Mutating a nanobody at its interface with TsaE

The starting design is a 126-residue nanobody modelled against the tRNA threonylcarbamoyladenosine biosynthesis protein TsaE from Eubacteriales. All structures and outcomes here are computed, not measured in an assay.

Target sequence: MIEELPLIPIETKETHSPEETESLGAYVGETYPDTQVIALLGELGAGKTAFVRGLARQRQTVDQVSSPTYAIVNEYRGKRPICHFDMYRITDSDSLYDIGWEDYLSSGGLCVVEWSENILDALPEGTLFVRIEKTGEQSRRITLLKKEGEGC

Starting nanobody: QVQLQESGGGLVQAGGSLRLSCAASGGYESIVVMAWFRQAPGKAREFAAGINLLDGITDYEDSVKGRFTISRDNAKNTMYLQMNSLKPEDTAVYYCAARTVFSRGSLFSEYKMNYWGKGTQVTVSS

Backbone model:
């Protein structure tokens, strides 16, 4: 099992409201339309749900975005669907297999993953990492990262 | 690359307080863990306190729990160590350390730290 994954920042943005963070999510969805997996990094309350609302808006999904903290996966349906995962409780490969992770990866939709450090060895090539840091009450620093060695 | 600069060390009487700062430059957005290690005279360098910058989880060596508090200010790219109720045995050089490799779990092992500050002396007199 891979314990470490070197990441290289590719872009950093500042936002000053939840609405700006949502717009950045839409921007990322538009800019990286072929990405299979977006891995979200950030503490509770950092703005991950607002970011996912932006992704959902860009993809024109129909379900309301919410935290999947206890559900493990929320599906946001539409012609370009999003599956939004919280991997906090996924501690081994059997648990990951049981939730159908490979089937979601093959589905053609976007997988948005929280707690991706629990599934480092299951993240595909081209996974986009999005780090969200609280820098003030309404402000955030959002950094896009990729695995070291993945080309531009 | 990442550079770490400690400040806030000095001489203080037992029972007193100090606040250490560690300012990060040259790649703060890549740092996933920051920690304080300390080295008392004639002893090995040991973990004192750490923070996982991705989820905010902190950890402390048992001898400093309840007396030391680690915190951060992301806008200033700075980590702090508030040290209260200082004892003579807290006398040491305190080093700021950072880790930039994303990994499973919250690990504050010395050998996993990629970057180190030069250290700041804390001396607690009786």
């Amino acid at each position: 099992m891979i314990e470490e994954l070197p990441l290289i920042p590719i872009e950093t943005k500042e936002t000053h409201s939840p609405e700006e963070t949502e717009s950045l999510g839409a921007y990322v969805g538009e800019t990286y339309p072929d990405t299979q997996v977006i891995a979200l990094l950030g503490e509770l309350g950092a703005g991950k749900t607002a970011f996912v609302r932006g992704l959902a808006r860009q993809r024109q999904t129909v379900d309301q975005v919410s935290s999947p903290t206890y559900a493990i996966v929320n599906e946001y349906r539409g012609k370009r669907p999003i599956c939004h995962f919280d991997m906090y409780r996924i501690t081994d490969s059997d648990s990951l297999y049981d939730i159908g992770w490979e089937d979601y990866l093959s589905s053609g939709g976007l997988c948005v993953v929280e707690w991706s450090e629990n599934i480092l060895d299951a993240l595909p090539e081209g996974t986009l990492f999005v780090r969200i840091e609280k820098t003030g009450e309404q402000s955030r620093r959002i950094t896009l990262l990729k695995k070291e060695g993945e080309g531009c | 690359q990442v550079q770490l600069q400690e400040s806030g060390g000095g001489l203080v009487q037992a029972g007193g307080s100090l606040r250490l700062s560690c300012a990060a430059s040259g790649g703060y957005e890549s740092i996933v863990v920051m920690a304080w290690f300390r080295q008392a005279p004639g002893k090995a360098r040991e973990f004192a306190a750490g923070i996982n910058l991705l989820d905010g989880i902190t950890d402390y060596e048992d001898s400093v729990k309840g007396r030391f508090t680690i915190s951060r200010d992301n806008a200033k790219n700075t980590m702090y160590l508030q040290m209260n109720s200082l004892k003579p045995e807290d006398t040491a050089v305190y080093y700021c350390a950072a880790r930039t490799v994303f990994s499973r779990g919250s690990l504050f092992s010395e050998y996993k730290m990629n970057y180190w500050g030069k250290g700041t002396q804390v001396t607690v007199s009786s």

Residues are numbered sequentially along each chain, not by an antibody convention. In CDR1, the backbones of E29 and I31 hydrogen-bond to target R131, while Y28 rests against target R141. In CDR2, L54 lies against target L41 and R131, and D55 sits near the similarly charged target E117. CDR3 runs along the target's N-terminal segment, where F102 and R104 make backbone hydrogen bonds with target L5 and E3. The framework also takes part: R72 forms a salt bridge with target E43, N74 hydrogen-bonds to target K134 and R141, and N77 to target R141.

Each design is made from the running best and compared with it.

Design 1. F102L changes a CDR3 residue whose ring lies among target L5, L7, L41, L120 and F129. The predicted effect is positive, and the design becomes the running best. Leucine keeps the backbone bond to target L5 and contacts L5, E117 and L120, giving up L7, L41 and F129. Nanobody D55 also no longer lies close to target E117. A smaller hydrophobic side chain may let the loop settle more comfortably, even with less of the patch covered.

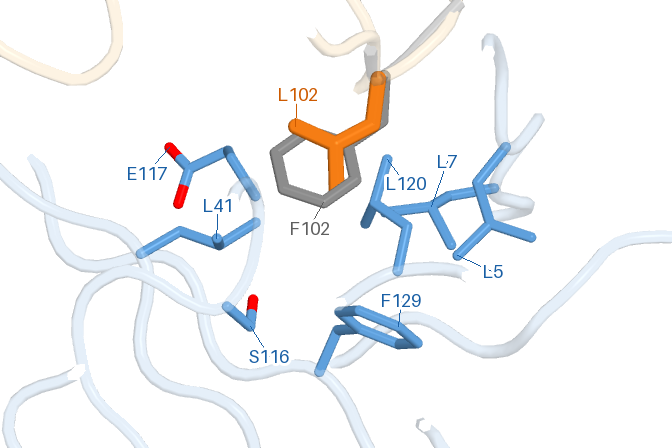
F102L, with the old side chain in gray, the new one in orange, and target residues including L5, L7, L120 and F129 in blue. In every panel, a dashed line is a polar contact in that particular model; the text goes by what most predictions agree on, which may be fewer bonds.

Design 2. L54Y replaces the CDR2 leucine that touches target L41 and R131 and shares a backbone hydrogen bond with target E43. The design scores far below the running best, and leucine stays. The prediction gives no reliable placement for the nanobody, so no new contacts can be described. Tyrosine may be too bulky for a site where the two backbones come so close.

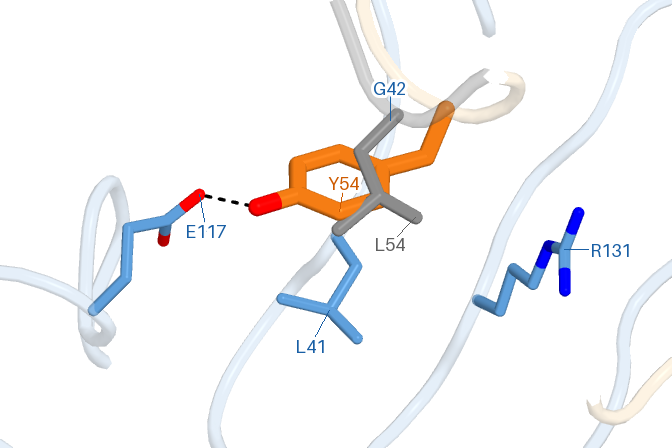
L54Y beside target L41, G42, E117 and R131.

Design 3. V32E puts a negative charge at a CDR1 position that only grazes target R131. The mutation is predicted to be strongly deleterious and is dropped. The modelled binding mode becomes uncertain, so there is no evidence of a salt bridge to the arginine. Valine's slight contact does not explain the loss; it may instead support the loop's shape in a way glutamate cannot.

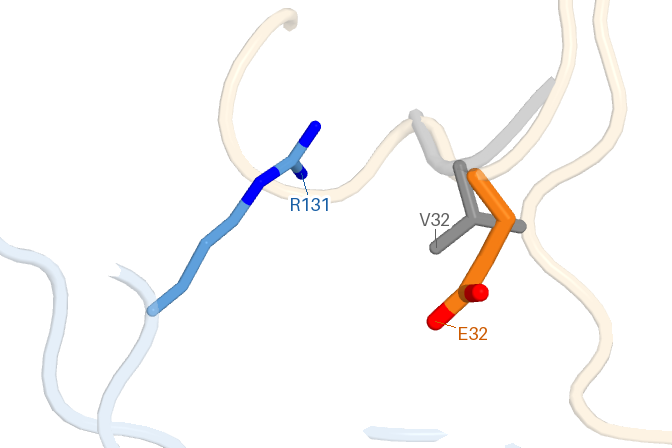
V32E near target R131, with the variant laid onto the earlier design's pose.

Design 4. Y28H/V32Q changes both the tyrosine resting against target R141 and the valine at the edge of target R131. The pair is predicted to destabilize the complex greatly, and neither mutation is kept. Again the nanobody cannot be placed with confidence. Design 3 makes a polar residue at position 32 a plausible cause, but the two effects cannot be separated.

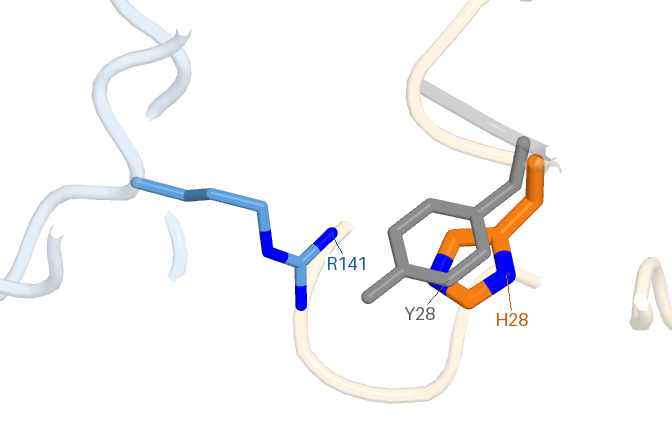
The Y28H mutation of the pair, next to target R141.

Design 5. L53I exchanges a CDR2 leucine, in marginal contact with target R131, for its isomer. The design scores below the running best and is set aside. Its position on the target is uncertain, and the contacts offer no explanation. Isoleucine branches closer to the backbone, which could disturb the loop just before nanobody L54.

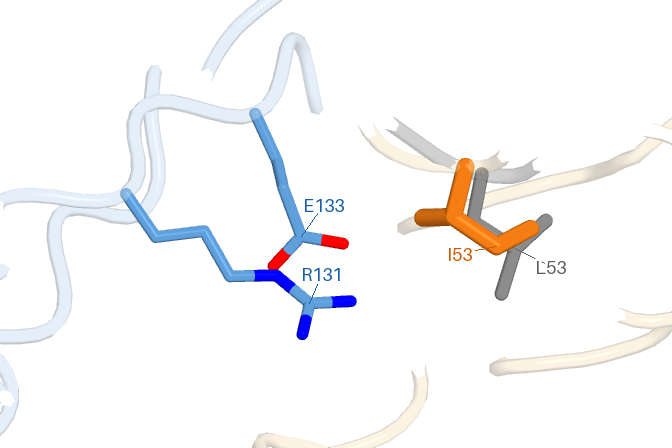
L53I with target R131 and E133.

Design 6. L54F places a phenylalanine where leucine meets target L41 and R131. This design is predicted to bind much more weakly, so L54 remains. As with tyrosine, no dependable model of the complex emerges. Because phenylalanine has no hydroxyl, the likely difficulty in both cases is the size or shape of the ring.

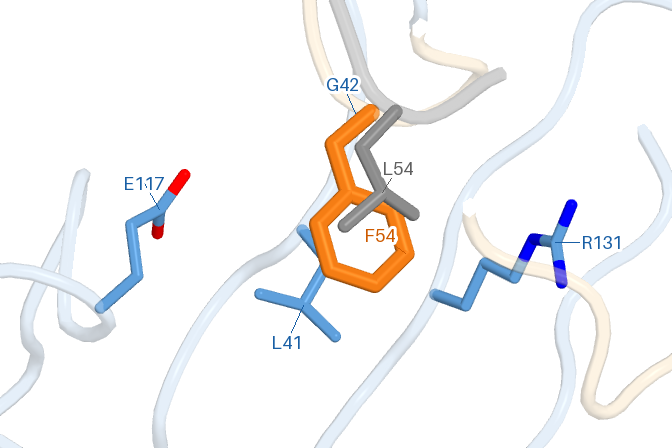
L54F beside target L41, G42, E117 and R131.

Design 7. D55Y replaces the neighboring aspartate, which in the running best only brushes target E43 and W115. The mutation is predicted to be strongly beneficial and is carried forward. Tyrosine lies against target G42, W115 and E117 and hydrogen-bonds to E117. Nanobody I57 now reaches target W115, and L102 gains target L7 and F129. The ring probably fills space that aspartate left open, while offering a hydrogen-bond donor to an acidic surface.

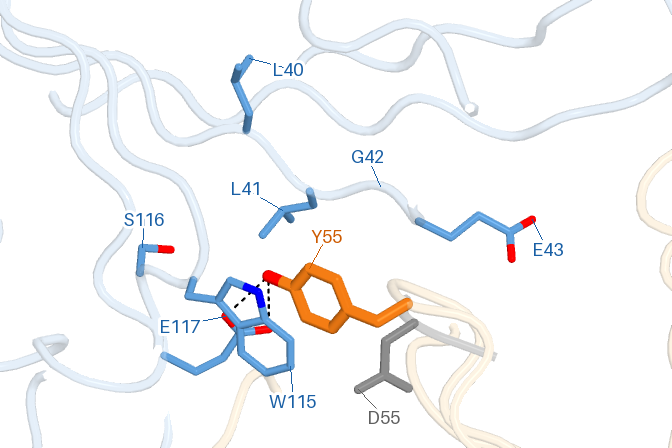
D55Y among target residues including G42, E43, W115 and E117.

Design 8. R104N shortens a CDR3 arginine that forms a salt bridge with target D121 and hydrogen-bonds to the backbones of target E3 and N118. The predicted effect is negative, and arginine is retained. Asparagine keeps the backbone bond and rests against target E3, but loses N118 and D121. Nanobody E29 gains contact with target P9 and T143, without making up the difference. Reaching that helical stretch of the target seems to take a long, positively charged side chain.

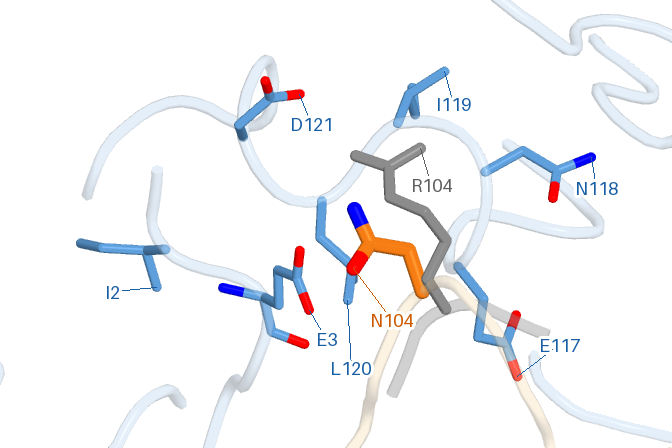
R104N with target residues including E3, N118 and D121.

Design 9. T100N alters a CDR3 residue that has no consistent contact with the target. The design scores above the running best and replaces it. Asparagine makes no consistent contact either. Nanobody S103 trades a hydrogen bond to the backbone of target E3 for contact with target E4, and nanobody E29 picks up target P9. The gain may come indirectly from the shape of CDR3, but the contacts do not establish a cause.

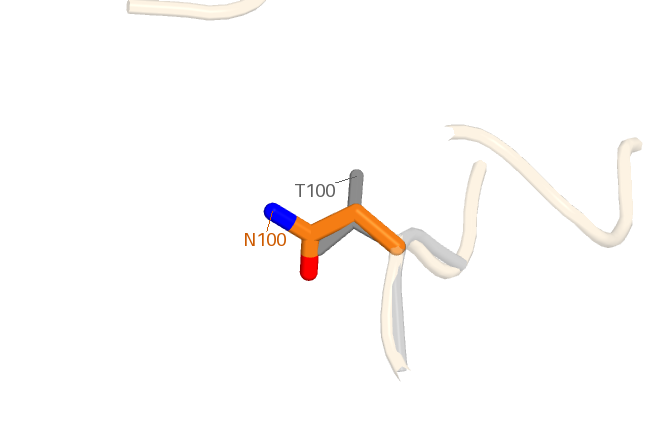
T100N, with no target residue close enough to be drawn.

Design 10. Y55N replaces the tyrosine that covers target G42, W115 and E117 and hydrogen-bonds to E117. The nanobody is predicted to bind more weakly, so Y55 stays. Asparagine touches only target W115. Although it is uncharged and can donate a hydrogen bond, it apparently lacks the reach and surface of the ring. This suggests that design 7 does more than remove a negative charge.

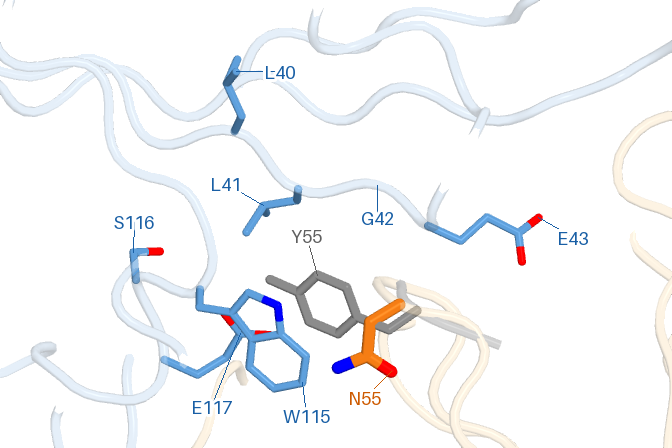
Y55N among target residues including G42, W115 and E117.

Design 11. E29W changes a CDR1 glutamate that touches target P9 and hydrogen-bonds through its backbone to target R131. The mutation is predicted to be deleterious and is not kept. Tryptophan makes those same contacts and adds none, so they do not explain the decline. Its large, rigid ring may fit this strand surface poorly.

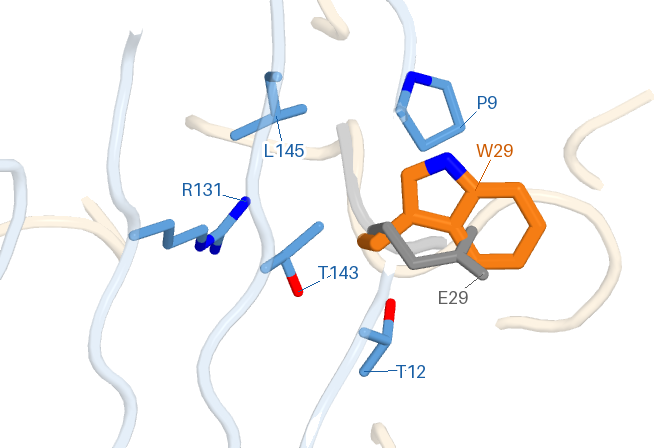
E29W with target P9, T12, R131, T143 and L145.

Design 12. E29L/V33Y changes the same glutamate beside target P9, together with a CDR1 valine that has no lasting target contact. The pair is predicted to stabilize the complex, and both mutations enter the running best. L29 keeps the backbone bond to target R131 and contacts target P9, T12 and R141, while Y33 just reaches target E117. Elsewhere, nanobody A75 meets target T135 and nanobody R99 forms a salt bridge with target E4. Nanobody Y28 loosens against target R141, and S103 loses target E4. Leucine plausibly suits the nonpolar parts of its new neighbors, but neither mutation can be credited alone.

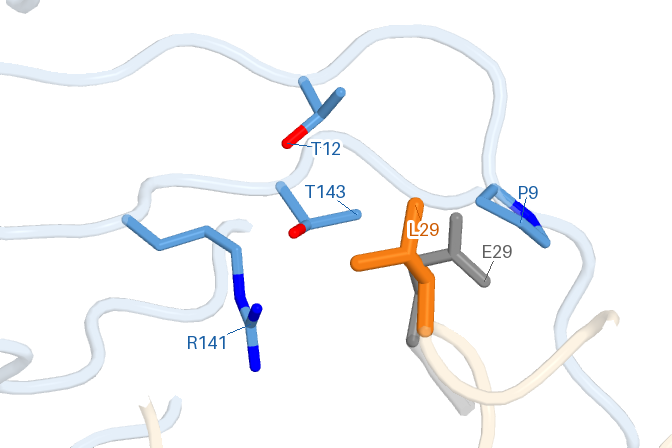
The E29L mutation of the pair, with target P9, T12, R141 and T143.

Design 13. Y55D restores the starting aspartate in place of the tyrosine lying against target G42, W115 and E117. The design scores below the running best, which keeps Y55. Aspartate makes only glancing contact with target E43 and W115, and nanobody I57 loses W115 as well. Together with design 10, this suggests that short polar side chains leave the site underfilled.

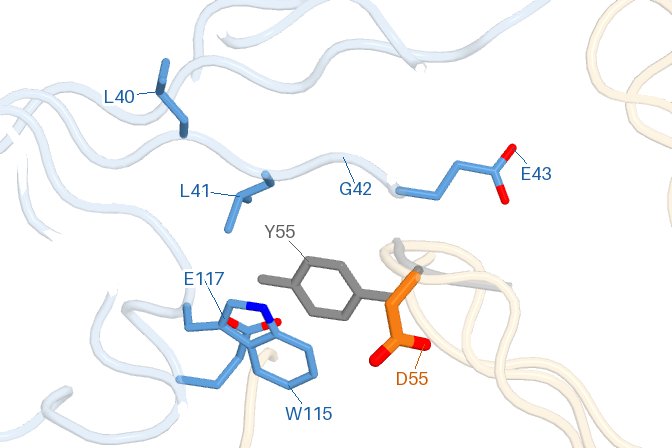
Y55D among target residues including E43, W115 and E117.

Design 14. Y28S removes a ring that now only skims target R141. The predicted effect is strongly negative, and the mutation is discarded. Serine has no regular target contact. Over in CDR3, nanobody L102 loses its backbone bond to target L5 and its contacts with L5 and E117. The ring may therefore brace CDR1 and help orient the whole nanobody, a role its light contact would not reveal.

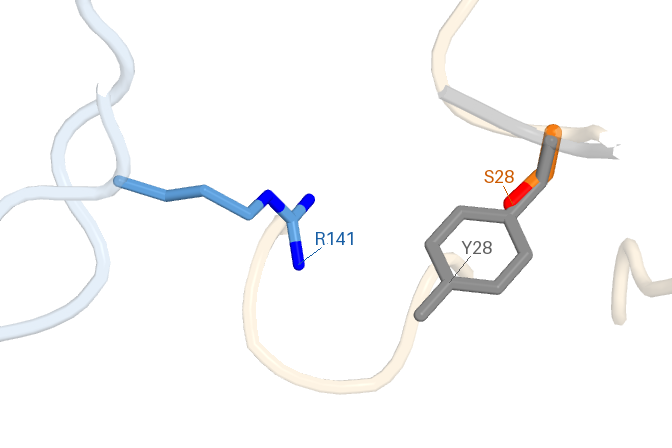
Y28S next to target R141.

Design 15. Y28F removes only the hydroxyl from that tyrosine at the edge of target R141. The mutation is predicted to be neutral, and the running best keeps Y28. Phenylalanine touches target R141 just as lightly. Set against serine, this points to the ring as the useful feature and the hydroxyl as dispensable.

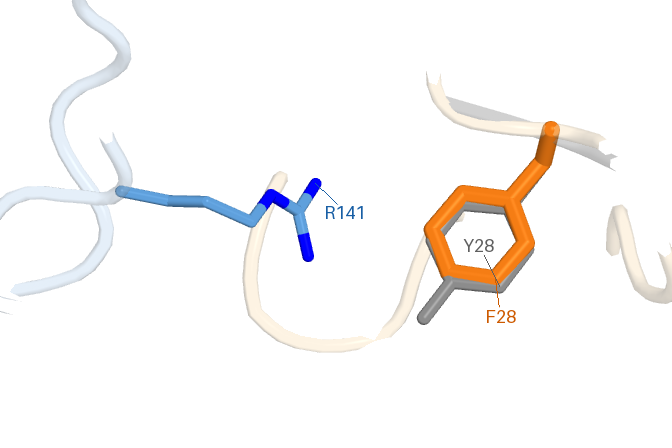
Y28F next to target R141.

Design 16. L29S/L102I changes two leucines, the first touching target P9, T12 and R141, the second target L5, L7, E117, L120 and F129. The pair is predicted to destabilize the complex, and both leucines stay. Each position keeps its backbone hydrogen bond, but S29 loses the leucine's side-chain contacts. I102 retains target L7 and E117 and gains L41, while no longer lying against L5, L120 or F129. Poorer nonpolar contact at either position, or both, could account for the result.

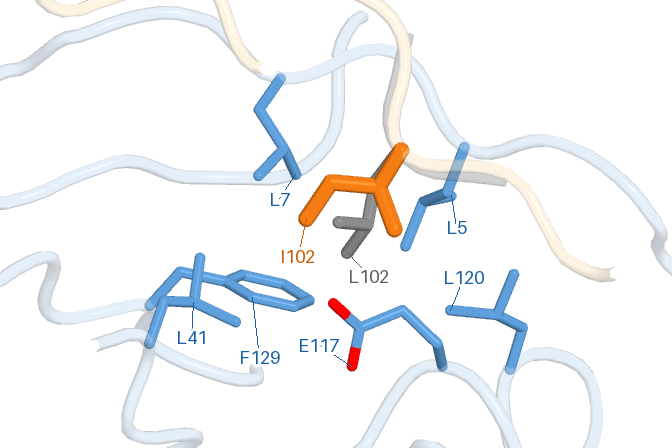
The L102I mutation of the pair, with target L5, L7, L41, E117, L120 and F129.

The best design overall is design 12, which carries E29L/V33Y/D55Y/T100N/F102L. It scores far above the starting design, and its interface is predicted with confidence.

Final nanobody: QVQLQESGGGLVQAGGSLRLSCAASGGYLSIVYMAWFRQAPGKAREFAAGINLLYGITDYEDSVKGRFTISRDNAKNTMYLQMNSLKPEDTAVYYCAARNVLSRGSLFSEYKMNYWGKGTQVTVSS

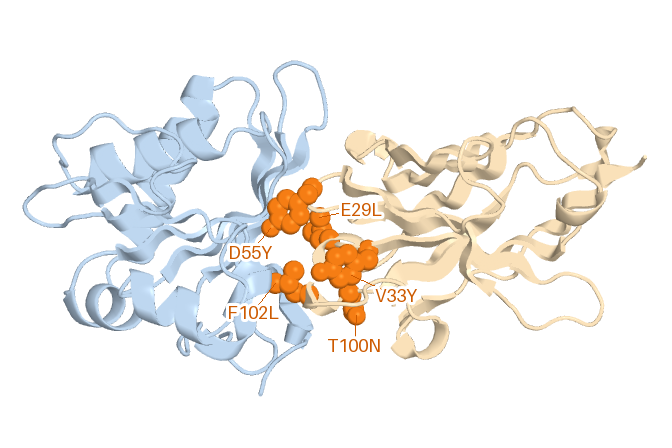
The final complex, with the target in pale blue, the nanobody in pale orange, and side chains that differ from the start as orange spheres.

For this target, the predictions favor a binder that anchors its backbone to target E3, L5, E43 and R131 and fits its side chains closely around those anchors. In CDR3, leucine at 102 suits the hydrophobic patch of target L5, L7, L120 and F129, and arginine at 104 reaches target D121. Asparagine is preferred to threonine at 100, apparently indirectly. In CDR2, position 54 favors leucine against target L41 and R131, whereas position 55 favors tyrosine against target W115 and E117. In CDR1, position 28 favors a tyrosine or phenylalanine ring, and L29 and Y33 are supported as a pair. The final model also pairs nanobody R99 and K112 with target E4 and retains the framework contacts of R72, N74 and N77, though none of these residues is tested by mutation.

The predictions disfavor aromatic rings at 54, short polar residues at 55 and 104, tryptophan at 29, serine at 28, glutamate at 32 and isoleucine at 53. Those last positions, 28, 32 and 53, hardly touch the target, so light contact is no sign that a residue is free to change.